Side-chain swaps in a minibinder against an 8-oxo-dGTP diphosphatase

The surface covered by the binder comprised a long loop, an adjoining stretch of strand and the beginning of a helix on an 8-oxo-dGTP diphosphatase from the Patescibacteria group. All structures described here were computed, and every verdict on binding was drawn from those modelled interfaces rather than from measurement.

Target sequence: MRTIERDIVGAVIVSVDGKILNGKQAVGKEIYPGCWIIPGGGIEDGETKEQALIREVKEETGIDISECVIELVGDTRTATTHKTLRDSGEVVLCNMKLFDFRIKIPQNAAAIKISPSDDLVECIWIDIQELSNFKLAPPSVDLFKQLGYIK

Starting design, a 92-residue minibinder: SEADFIRQVIELTEEYLAYARENLPDDAWMIDFVESYLAALQQLEAMANGDDPEKRAEGVAGGRQEGYSLVSFLQKYASEEAAEAIMAVLEQ

The two are predicted to dock like this:
């Protein structure tokens, strides 16, 4: 089985009232079925990581973060998964390097318009104090512990 | 049929869960994740055996992808042996 390398961007989107946006992927497209994940995805040809992040967040959530302060908060995590390449149908082992960015939006979660689409079928705002009560993808648990949101 | 591999992956997943519930009682978090893969595969099997050709193709493709995602999870967090058994079905 062929191995490929990919950089993946992820968005820790924080409302002014202390909630983090999480989504769920559609059945058949999930790395972690039944889990909440942060928005994100791969980098397209010619994109910087910031450009990919802005595009993915807009596509998946409808939120325009292009005027926000975007802070890199994690770049040491990796993940490996089997992936079917869209163009060829080839199954590869995908080694992912994870680049996570925090975006603080100066609005309460209830005031932020969300339009889940593309890879996300549902989005919710989770209070930081309640993150450990939700079934989060394992990489999100690790990231939130690193950020001090989960003990 | 094109969906038979999904049934086979489901059966292997159920076998692993039976083993894990009896032998790995301290790994409730991992068992819960594997149960979520099983639920997703069951939905995809139903889709792959439905009446709409386009939905059947989505079910088959999705079932294959979720099967591979389960292999990756098992390799990292649970059992290489279980992952290899499922991989063999996916690649036949």
């Amino acid at each position: 089985m062929r191995t490929i390398e990919r950089d993946i961007v992820g968005a820790v989107i924080v409302s002014v009232d202390g909630k983090i946006l999480n989504g769920k992927q559609a059945v058949g497209k999930e790395i972690y079925p039944g889990c909440w994940i942060i928005p994100g995805g791969g980098i397209e040809d010619g994109e910087t990581k910031e450009q990919a992040l802005i595009r993915e967040v807009k596509e998946e959530t409808g939120i325009d973060i292009s005027e926000c302060v975007i802070e890199l908060v994690g770049d040491t995590r990796t993940a490996t998964t089997h992936k079917t390449l869209r163009d060829s149908g080839e199954v590869v082992l995908c080694n992912m390097k994870l680049f996570d960015f925090r975006i603080k939006i100066p609005q309460n979660a209830a005031a932020i318009k969300i339009s889940p689409s593309d890879d996300l079928v549902e989005c919710i705002w989770i209070d930081i104090q309640e993150l450990s009560n939700f079934k989060l993808a394992p990489p999100s648990v690790d990231l939130f512990k690193q950020l001090g949101y989960i003990k | 049929s094109e969906a038979d591999f999904i049934r086979q992956v489901i059966e292997l997943t159920e076998e692993y869960l039976a083993y894990a519930r009896e032998n790995l009682p301290d790994d409730a978090w991992m068992i819960d994740f594997v149960e979520s893969y099983l639920a997703a595969l069951q939905q995809l099997e139903a889709m792959a055996n439905g009446d709409d050709p386009e939905k059947r193709a989505e079910g088959v493709a999705g079932g294959r992808q979720e099967g591979y995602s389960l292999v990756s999870f098992l390799q990292k967090y649970a059992s290489e042996e279980a992952a290899e058994a499922i991989m063999a079905v996916l690649e036949q």

The binder's second helix lay along the target loop from Val27 to Cys35 and reached Lys135 and Pro138. Its third helix met the same loop and the strand around target His82, which the fourth helix also touched. Each variant was compared with its parent, the best design up to that point.

When it came to swapping Ser72 to Pro and Glu91 to Asp, predicted binding got worse. Ser72, in the third helix, had hydrogen-bonded to target Thr81 and His82, whereas proline merely rested against Thr80. Proline lacks a hydroxyl and tends to distort helices, making it the likelier cause, although the fourth-helix swap also removed a faint contact with target Met1.

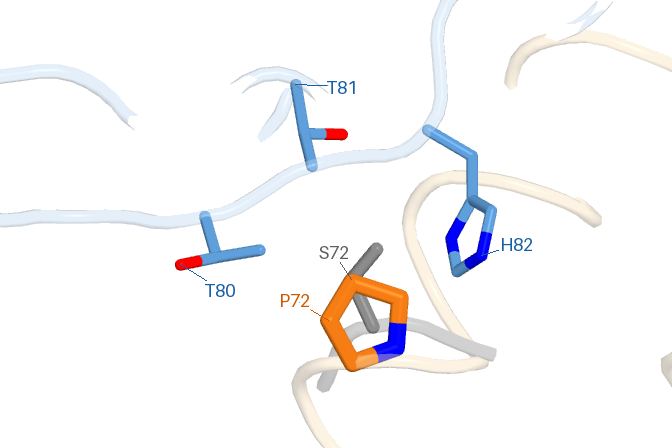
Ser72 to Pro beside target Thr80, Thr81 and His82, with the old side chain gray, the new one orange and target residues blue. Dashes in these pictures mark polar contacts in a single prediction; the discussion ignores those that don't recur across predictions.

With Tyr68 to Glu applied, binding was predicted to be greatly reduced. The tyrosine had extended from the third helix to lie against target His82 and Val91, and without it no reliable complex emerged. A charged carboxylate was probably a poor substitute for a broad ring on this partly nonpolar patch.

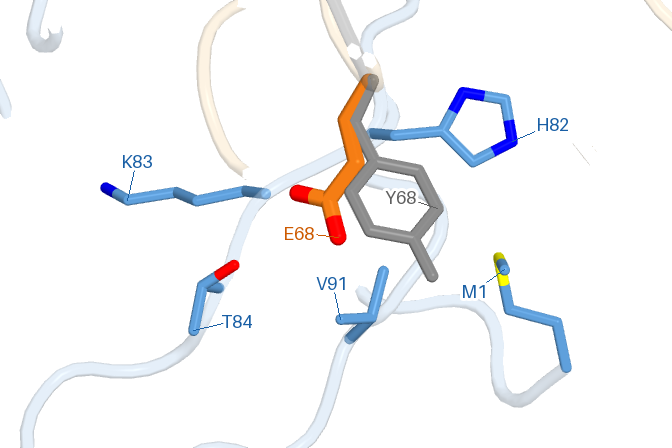
Tyr68 to Glu, overlaid on the parent's position near target His82, Thr84 and Val91.

For Ser69 to Asn with Ser72 to Asp, the computed call was better, and this variant became the parent. Asn69 preserved the serine's hydrogen bond to the backbone of target Glu30 and its contact with Ile31. Asp72 gave up the bond to Thr81 but still lay against it, and now packed against His82 while remaining hydrogen-bonded to its side chain and backbone. A carboxylate may have suited that histidine, but neither swap was tested alone.

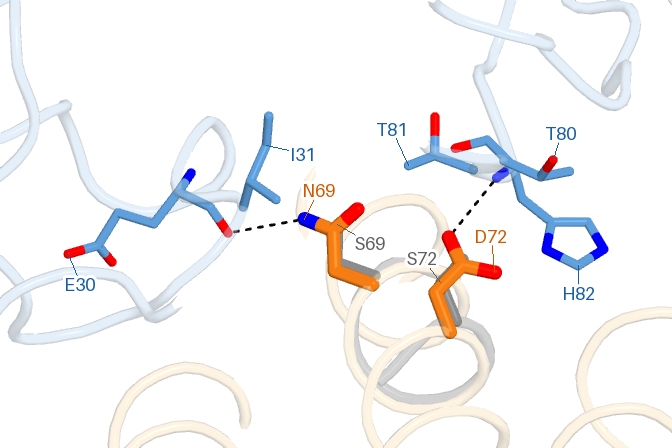
Ser69 to Asn and Ser72 to Asp with target Glu30, Ile31, Thr81 and His82.

As for Ser36 to Thr, modelled binding became much worse. Threonine retained this second-helix position's contact with target Pro33 and hydrogen bond to Lys135. However, binder Ala40 and Glu66 lost touch with Pro33, and Asp32 lost a backbone hydrogen bond to Lys135. A branch so close to the backbone may have disturbed the seating of the helix.

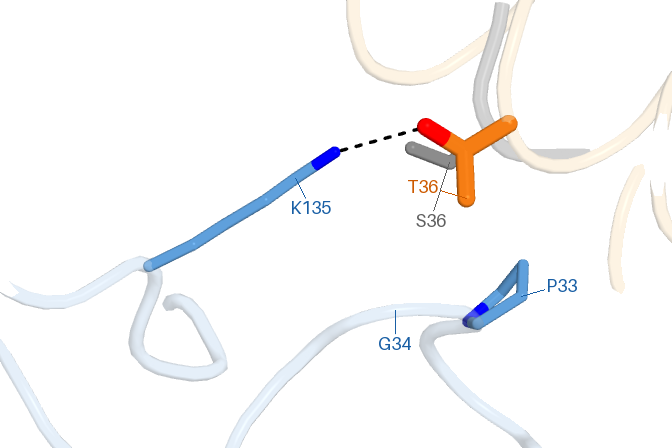
Ser36 to Thr beside target Pro33, Gly34 and Lys135.

With Tyr37 to Ile, expected binding fell sharply. Tyr37, also in the second helix, had covered target Pro33 and hydrogen-bonded to the backbone of Ile31; the variant could not be placed with confidence. Aromatic rings stack well on proline, and the shorter, branched isoleucine presumably could not supply such a face.

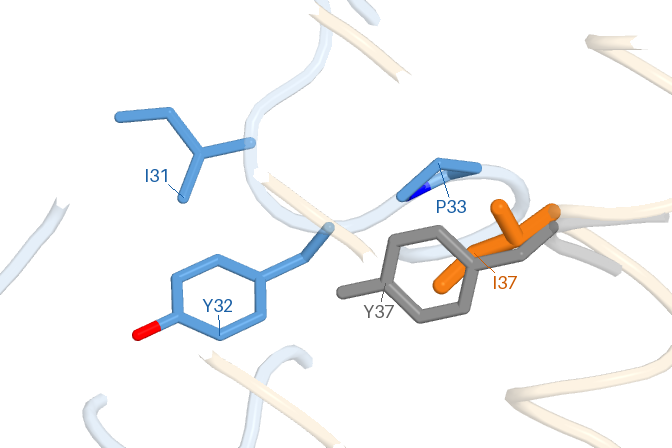
Tyr37 to Ile near target Ile31, Tyr32 and Pro33.

Phe33 to Glu was computed to be far worse. From the second helix, the phenylalanine had nestled against target Cys35, Lys135 and Pro138. Glutamate yielded no dependable arrangement despite the nearby lysine, suggesting that this site called for nonpolar packing more than an opposite charge.

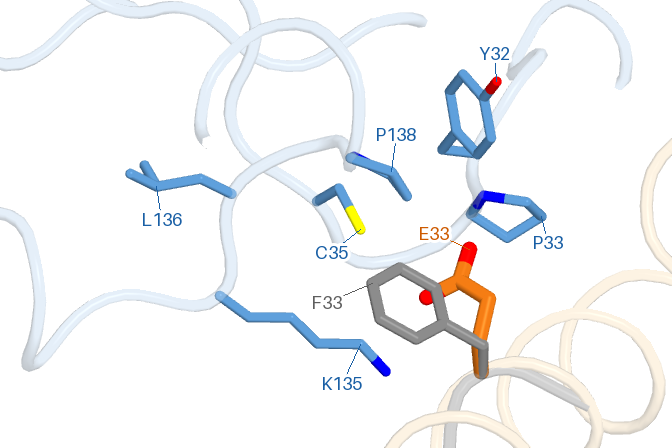
Phe33 to Glu, overlaid on the parent's position near target Cys35, Lys135 and Pro138.

When Phe33 was swapped to Pro and Glu91 to Ile, predicted binding got much worse. Glu91 had only grazed target Met1, and the model left the new complex unresolved. Proline probably both vacated the site beside Cys35 and strained the helix, though the two swaps could not be separated.

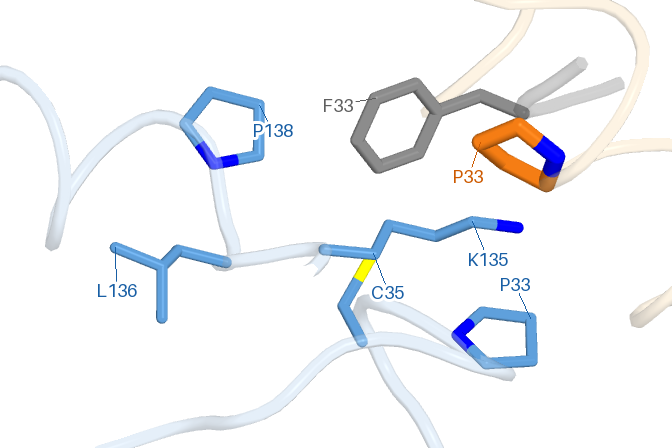
Phe33 to Pro near target Cys35, Lys135 and Pro138.

With Phe33 to Met and Tyr37 to Phe applied, binding was predicted to be enhanced, and both swaps were carried forward. Met33 kept the contact with target Cys35 and reached Tyr32 in place of Lys135 and Pro138, while binder Trp29 came against Pro138. Phe37 still covered Pro33 but could not hydrogen-bond to Ile31. The ring thus appeared to matter more than its hydroxyl, and flexible methionine may have fitted the loop more closely, although the gain belonged to the pair.

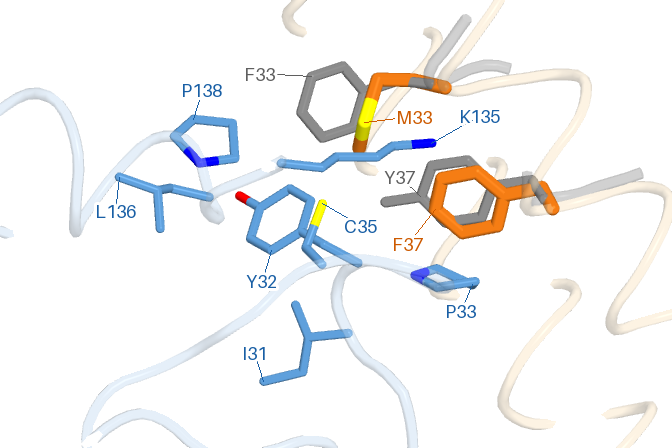
Phe33 to Met and Tyr37 to Phe among target Ile31, Tyr32, Pro33, Cys35 and Pro138.

For Gln65 to Arg with Asn69 to Asp, the computed verdict was far worse. In the parent's third helix, Gln65 had hydrogen-bonded to target His82 and Thr84, and Asn69 to the backbone of Glu30. No trustworthy complex was obtained. Aspartate lacks asparagine's hydrogen-bond donor and would bring negative charge near Glu30, but the long, charged arginine could also have been responsible.

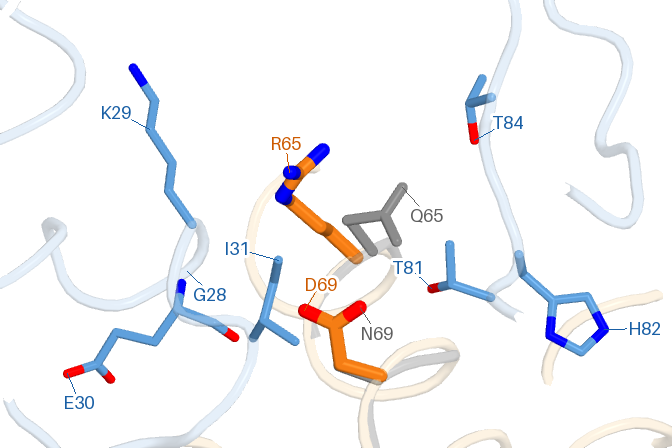
Gln65 to Arg and Asn69 to Asp near target Glu30, Ile31, His82 and Thr84.

In the case of Asp32 to Trp with Tyr68 to Val, modelled binding deteriorated greatly. The swaps removed a salt bridge from the second helix to target Lys135 and the ring over His82 and Val91, leaving the binder's placement uncertain. Together with the glutamate result, this suggested that position 68 needed size as well as nonpolar character, though the bulky tryptophan may have contributed.

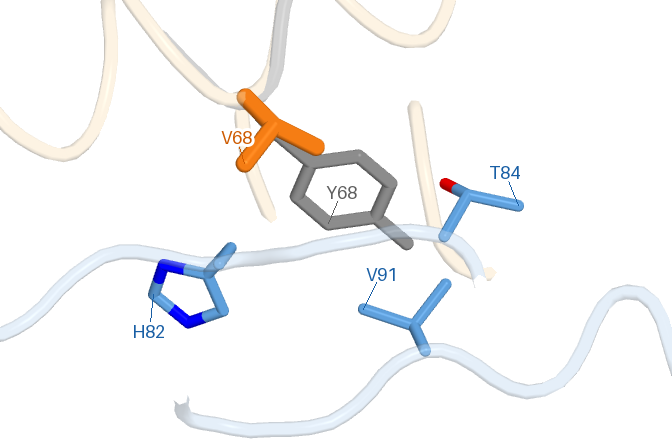
Tyr68 to Val, overlaid on the parent's position near target His82, Thr84 and Val91.

With Glu66 to Ile applied, expected binding improved, giving a new parent. Glu66, in the third helix, had hydrogen-bonded to the backbone of target Gly28 and Glu30, but held its negative charge close to that of Glu30. Isoleucine packed against both residues and also Pro33. Relief of repulsion and added nonpolar contact apparently outweighed the loss of those bonds and of the bonds from binder Gln65 to the strand's backbone.

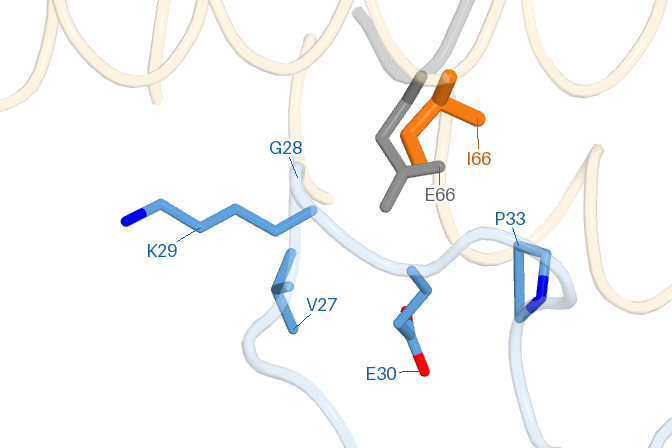
Glu66 to Ile against target Gly28, Glu30 and Pro33.

Ile66 to His drew a prediction of weaker binding. Histidine touched target Pro33 but no longer Gly28 or Glu30, and the return of binder Gln65's hydrogen bonds to His82 and Thr84 did not compensate. The flat, polar ring seemed to fill this bend of the loop less well than isoleucine.

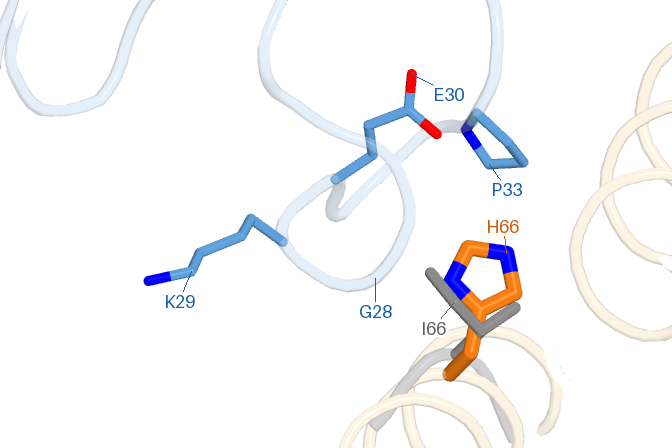
Ile66 to His beside target Gly28, Glu30 and Pro33.

When it came to Asp32 to Ser with Gln75 to Arg, predicted binding stayed about where it was, and the parent was kept. Serine replaced the salt bridge to target Lys135 with hydrogen bonding, plausibly an even exchange. In the third helix, Arg75 only brushed His82, as the glutamine had.

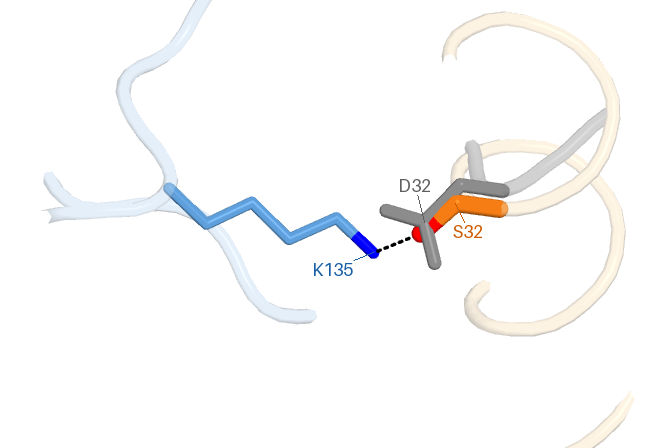
Asp32 to Ser beside target Lys135.

With Trp29 to Tyr and Phe73 to Asn, computed binding was greatly reduced. Position 29, in the second helix, skimmed target Pro138 with either ring. Phe73, in the third, had packed against Tyr32, which asparagine scarcely reached. Binder Met33 also lost Tyr32 and Cys35, and Tyr77 lost Pro138. This suggested that Phe73 supported a wider nonpolar cluster, although its swap was not isolated.

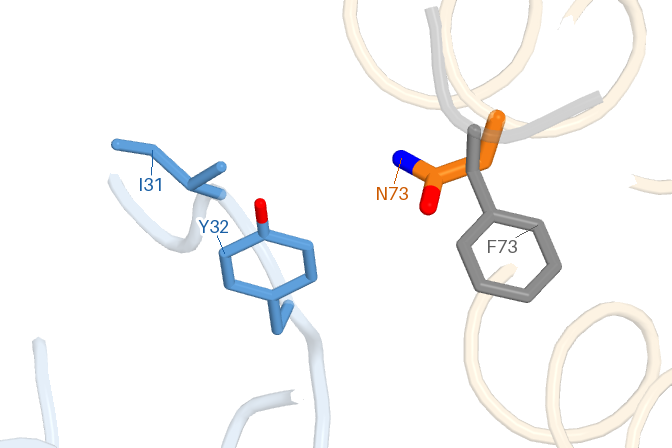
Phe73 to Asn near target Ile31 and Tyr32.

For Asp32 to Gly with Ser36 to Asn, the prediction was essentially no difference, and neither swap was adopted. Glycine made no lasting target contact. Asn36 stayed against target Pro33 and hydrogen-bonded to its backbone instead of to Lys135. The bonds to that lysine therefore seemed replaceable, and threonine's earlier penalty looked more like a matter of shape than of size.

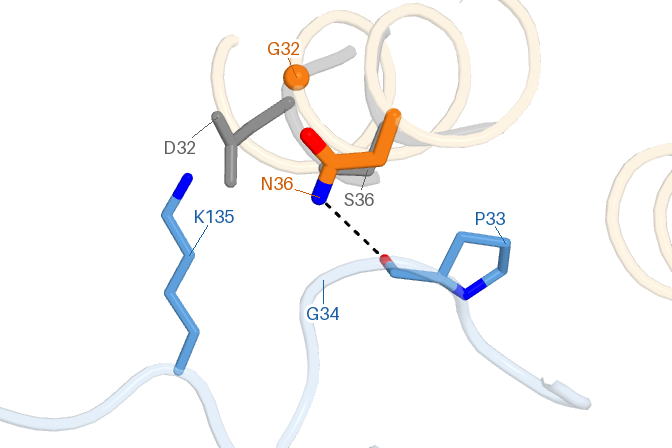
Asp32 to Gly and Ser36 to Asn near target Pro33, Gly34 and Lys135.

As for Lys76 to Glu with Met87 to Leu, modelled binding barely moved, so the parent stood. Lys76, in the third helix, had only a marginal contact with target Thr78, which glutamate did not sustain. Leucine lay against His82 from the fourth helix as methionine had, consistent with either nonpolar chain sufficing.

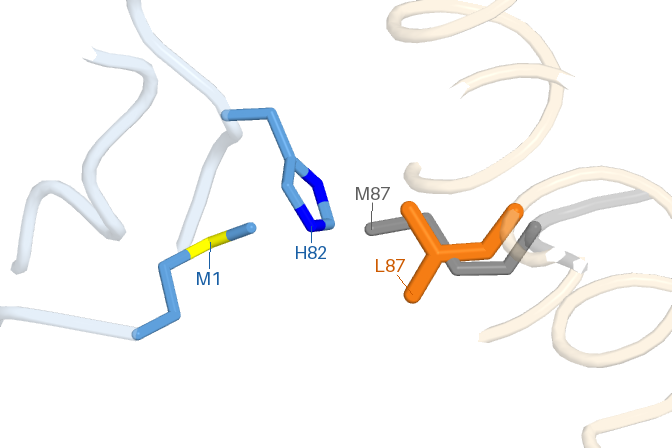
Met87 to Leu near target Met1 and His82.

With Asp72 to Glu and Phe73 to Arg applied, binding was predicted to be much reduced. The longer Glu72 hydrogen-bonded to target Thr80 instead of His82, and Arg73 bonded to the backbone of Ile31 instead of packing against Tyr32. The binder shifted, with its Met33 leaving Tyr32 and Cys35 and its Ala40 leaving Pro33. The new contacts apparently could not make up for this, and either swap may have driven the movement.

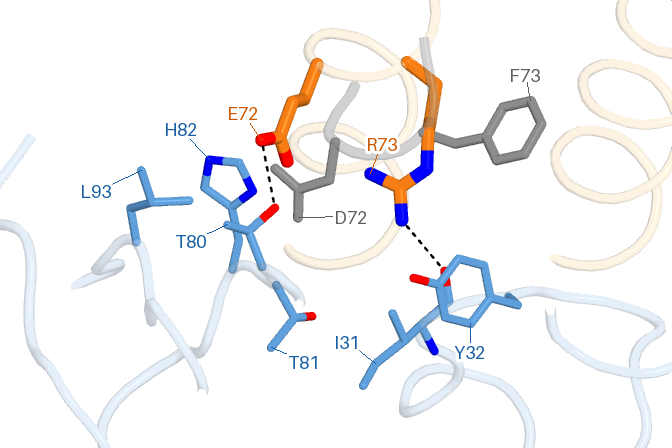
Asp72 to Glu and Phe73 to Arg among target Ile31, Tyr32, Thr80, Thr81 and His82.

The best design overall carried Phe33 to Met, Tyr37 to Phe, Glu66 to Ile, Ser69 to Asn and Ser72 to Asp. It was predicted to bind far better than the starting design, through a confidently modelled interface.

Final design: SEADFIRQVIELTEEYLAYARENLPDDAWMIDMVESFLAALQQLEAMANGDDPEKRAEGVAGGRQIGYNLVDFLQKYASEEAAEAIMAVLEQ

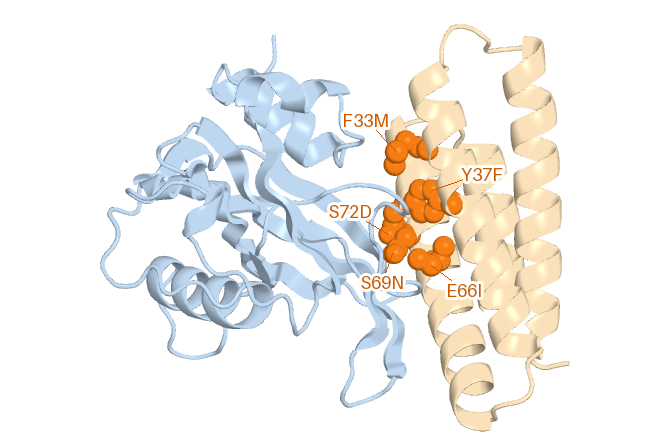
The final complex, with the target pale blue, the binder pale orange and side chains differing from the start as orange spheres.

Taken together, the predictions favored nonpolar coverage of the target loop: methionine at binder position 33 against Tyr32 and Cys35, an aromatic ring at 37 over Pro33, isoleucine at 66 beside Gly28 and Glu30, and phenylalanine at 73 against Tyr32. On the strand they favored tyrosine at 68 over His82 and Val91. Short polar side chains completed the interface, with asparagine at 69 bonding to the Glu30 backbone, aspartate at 72 bonding to His82, and serine at 36 beside Pro33. Binder positions 32, 75, 76 and 87 tolerated some change, as did 36 with asparagine.

The predictions disfavored acidic side chains at 33 and 68 or close to target Glu30, threonine at 36, isoleucine at 37 and histidine at 66. On the less direct evidence of paired swaps, they also argued against proline in the contacting helices, a small residue at 68, a longer acid at 72 and polar residues at 73.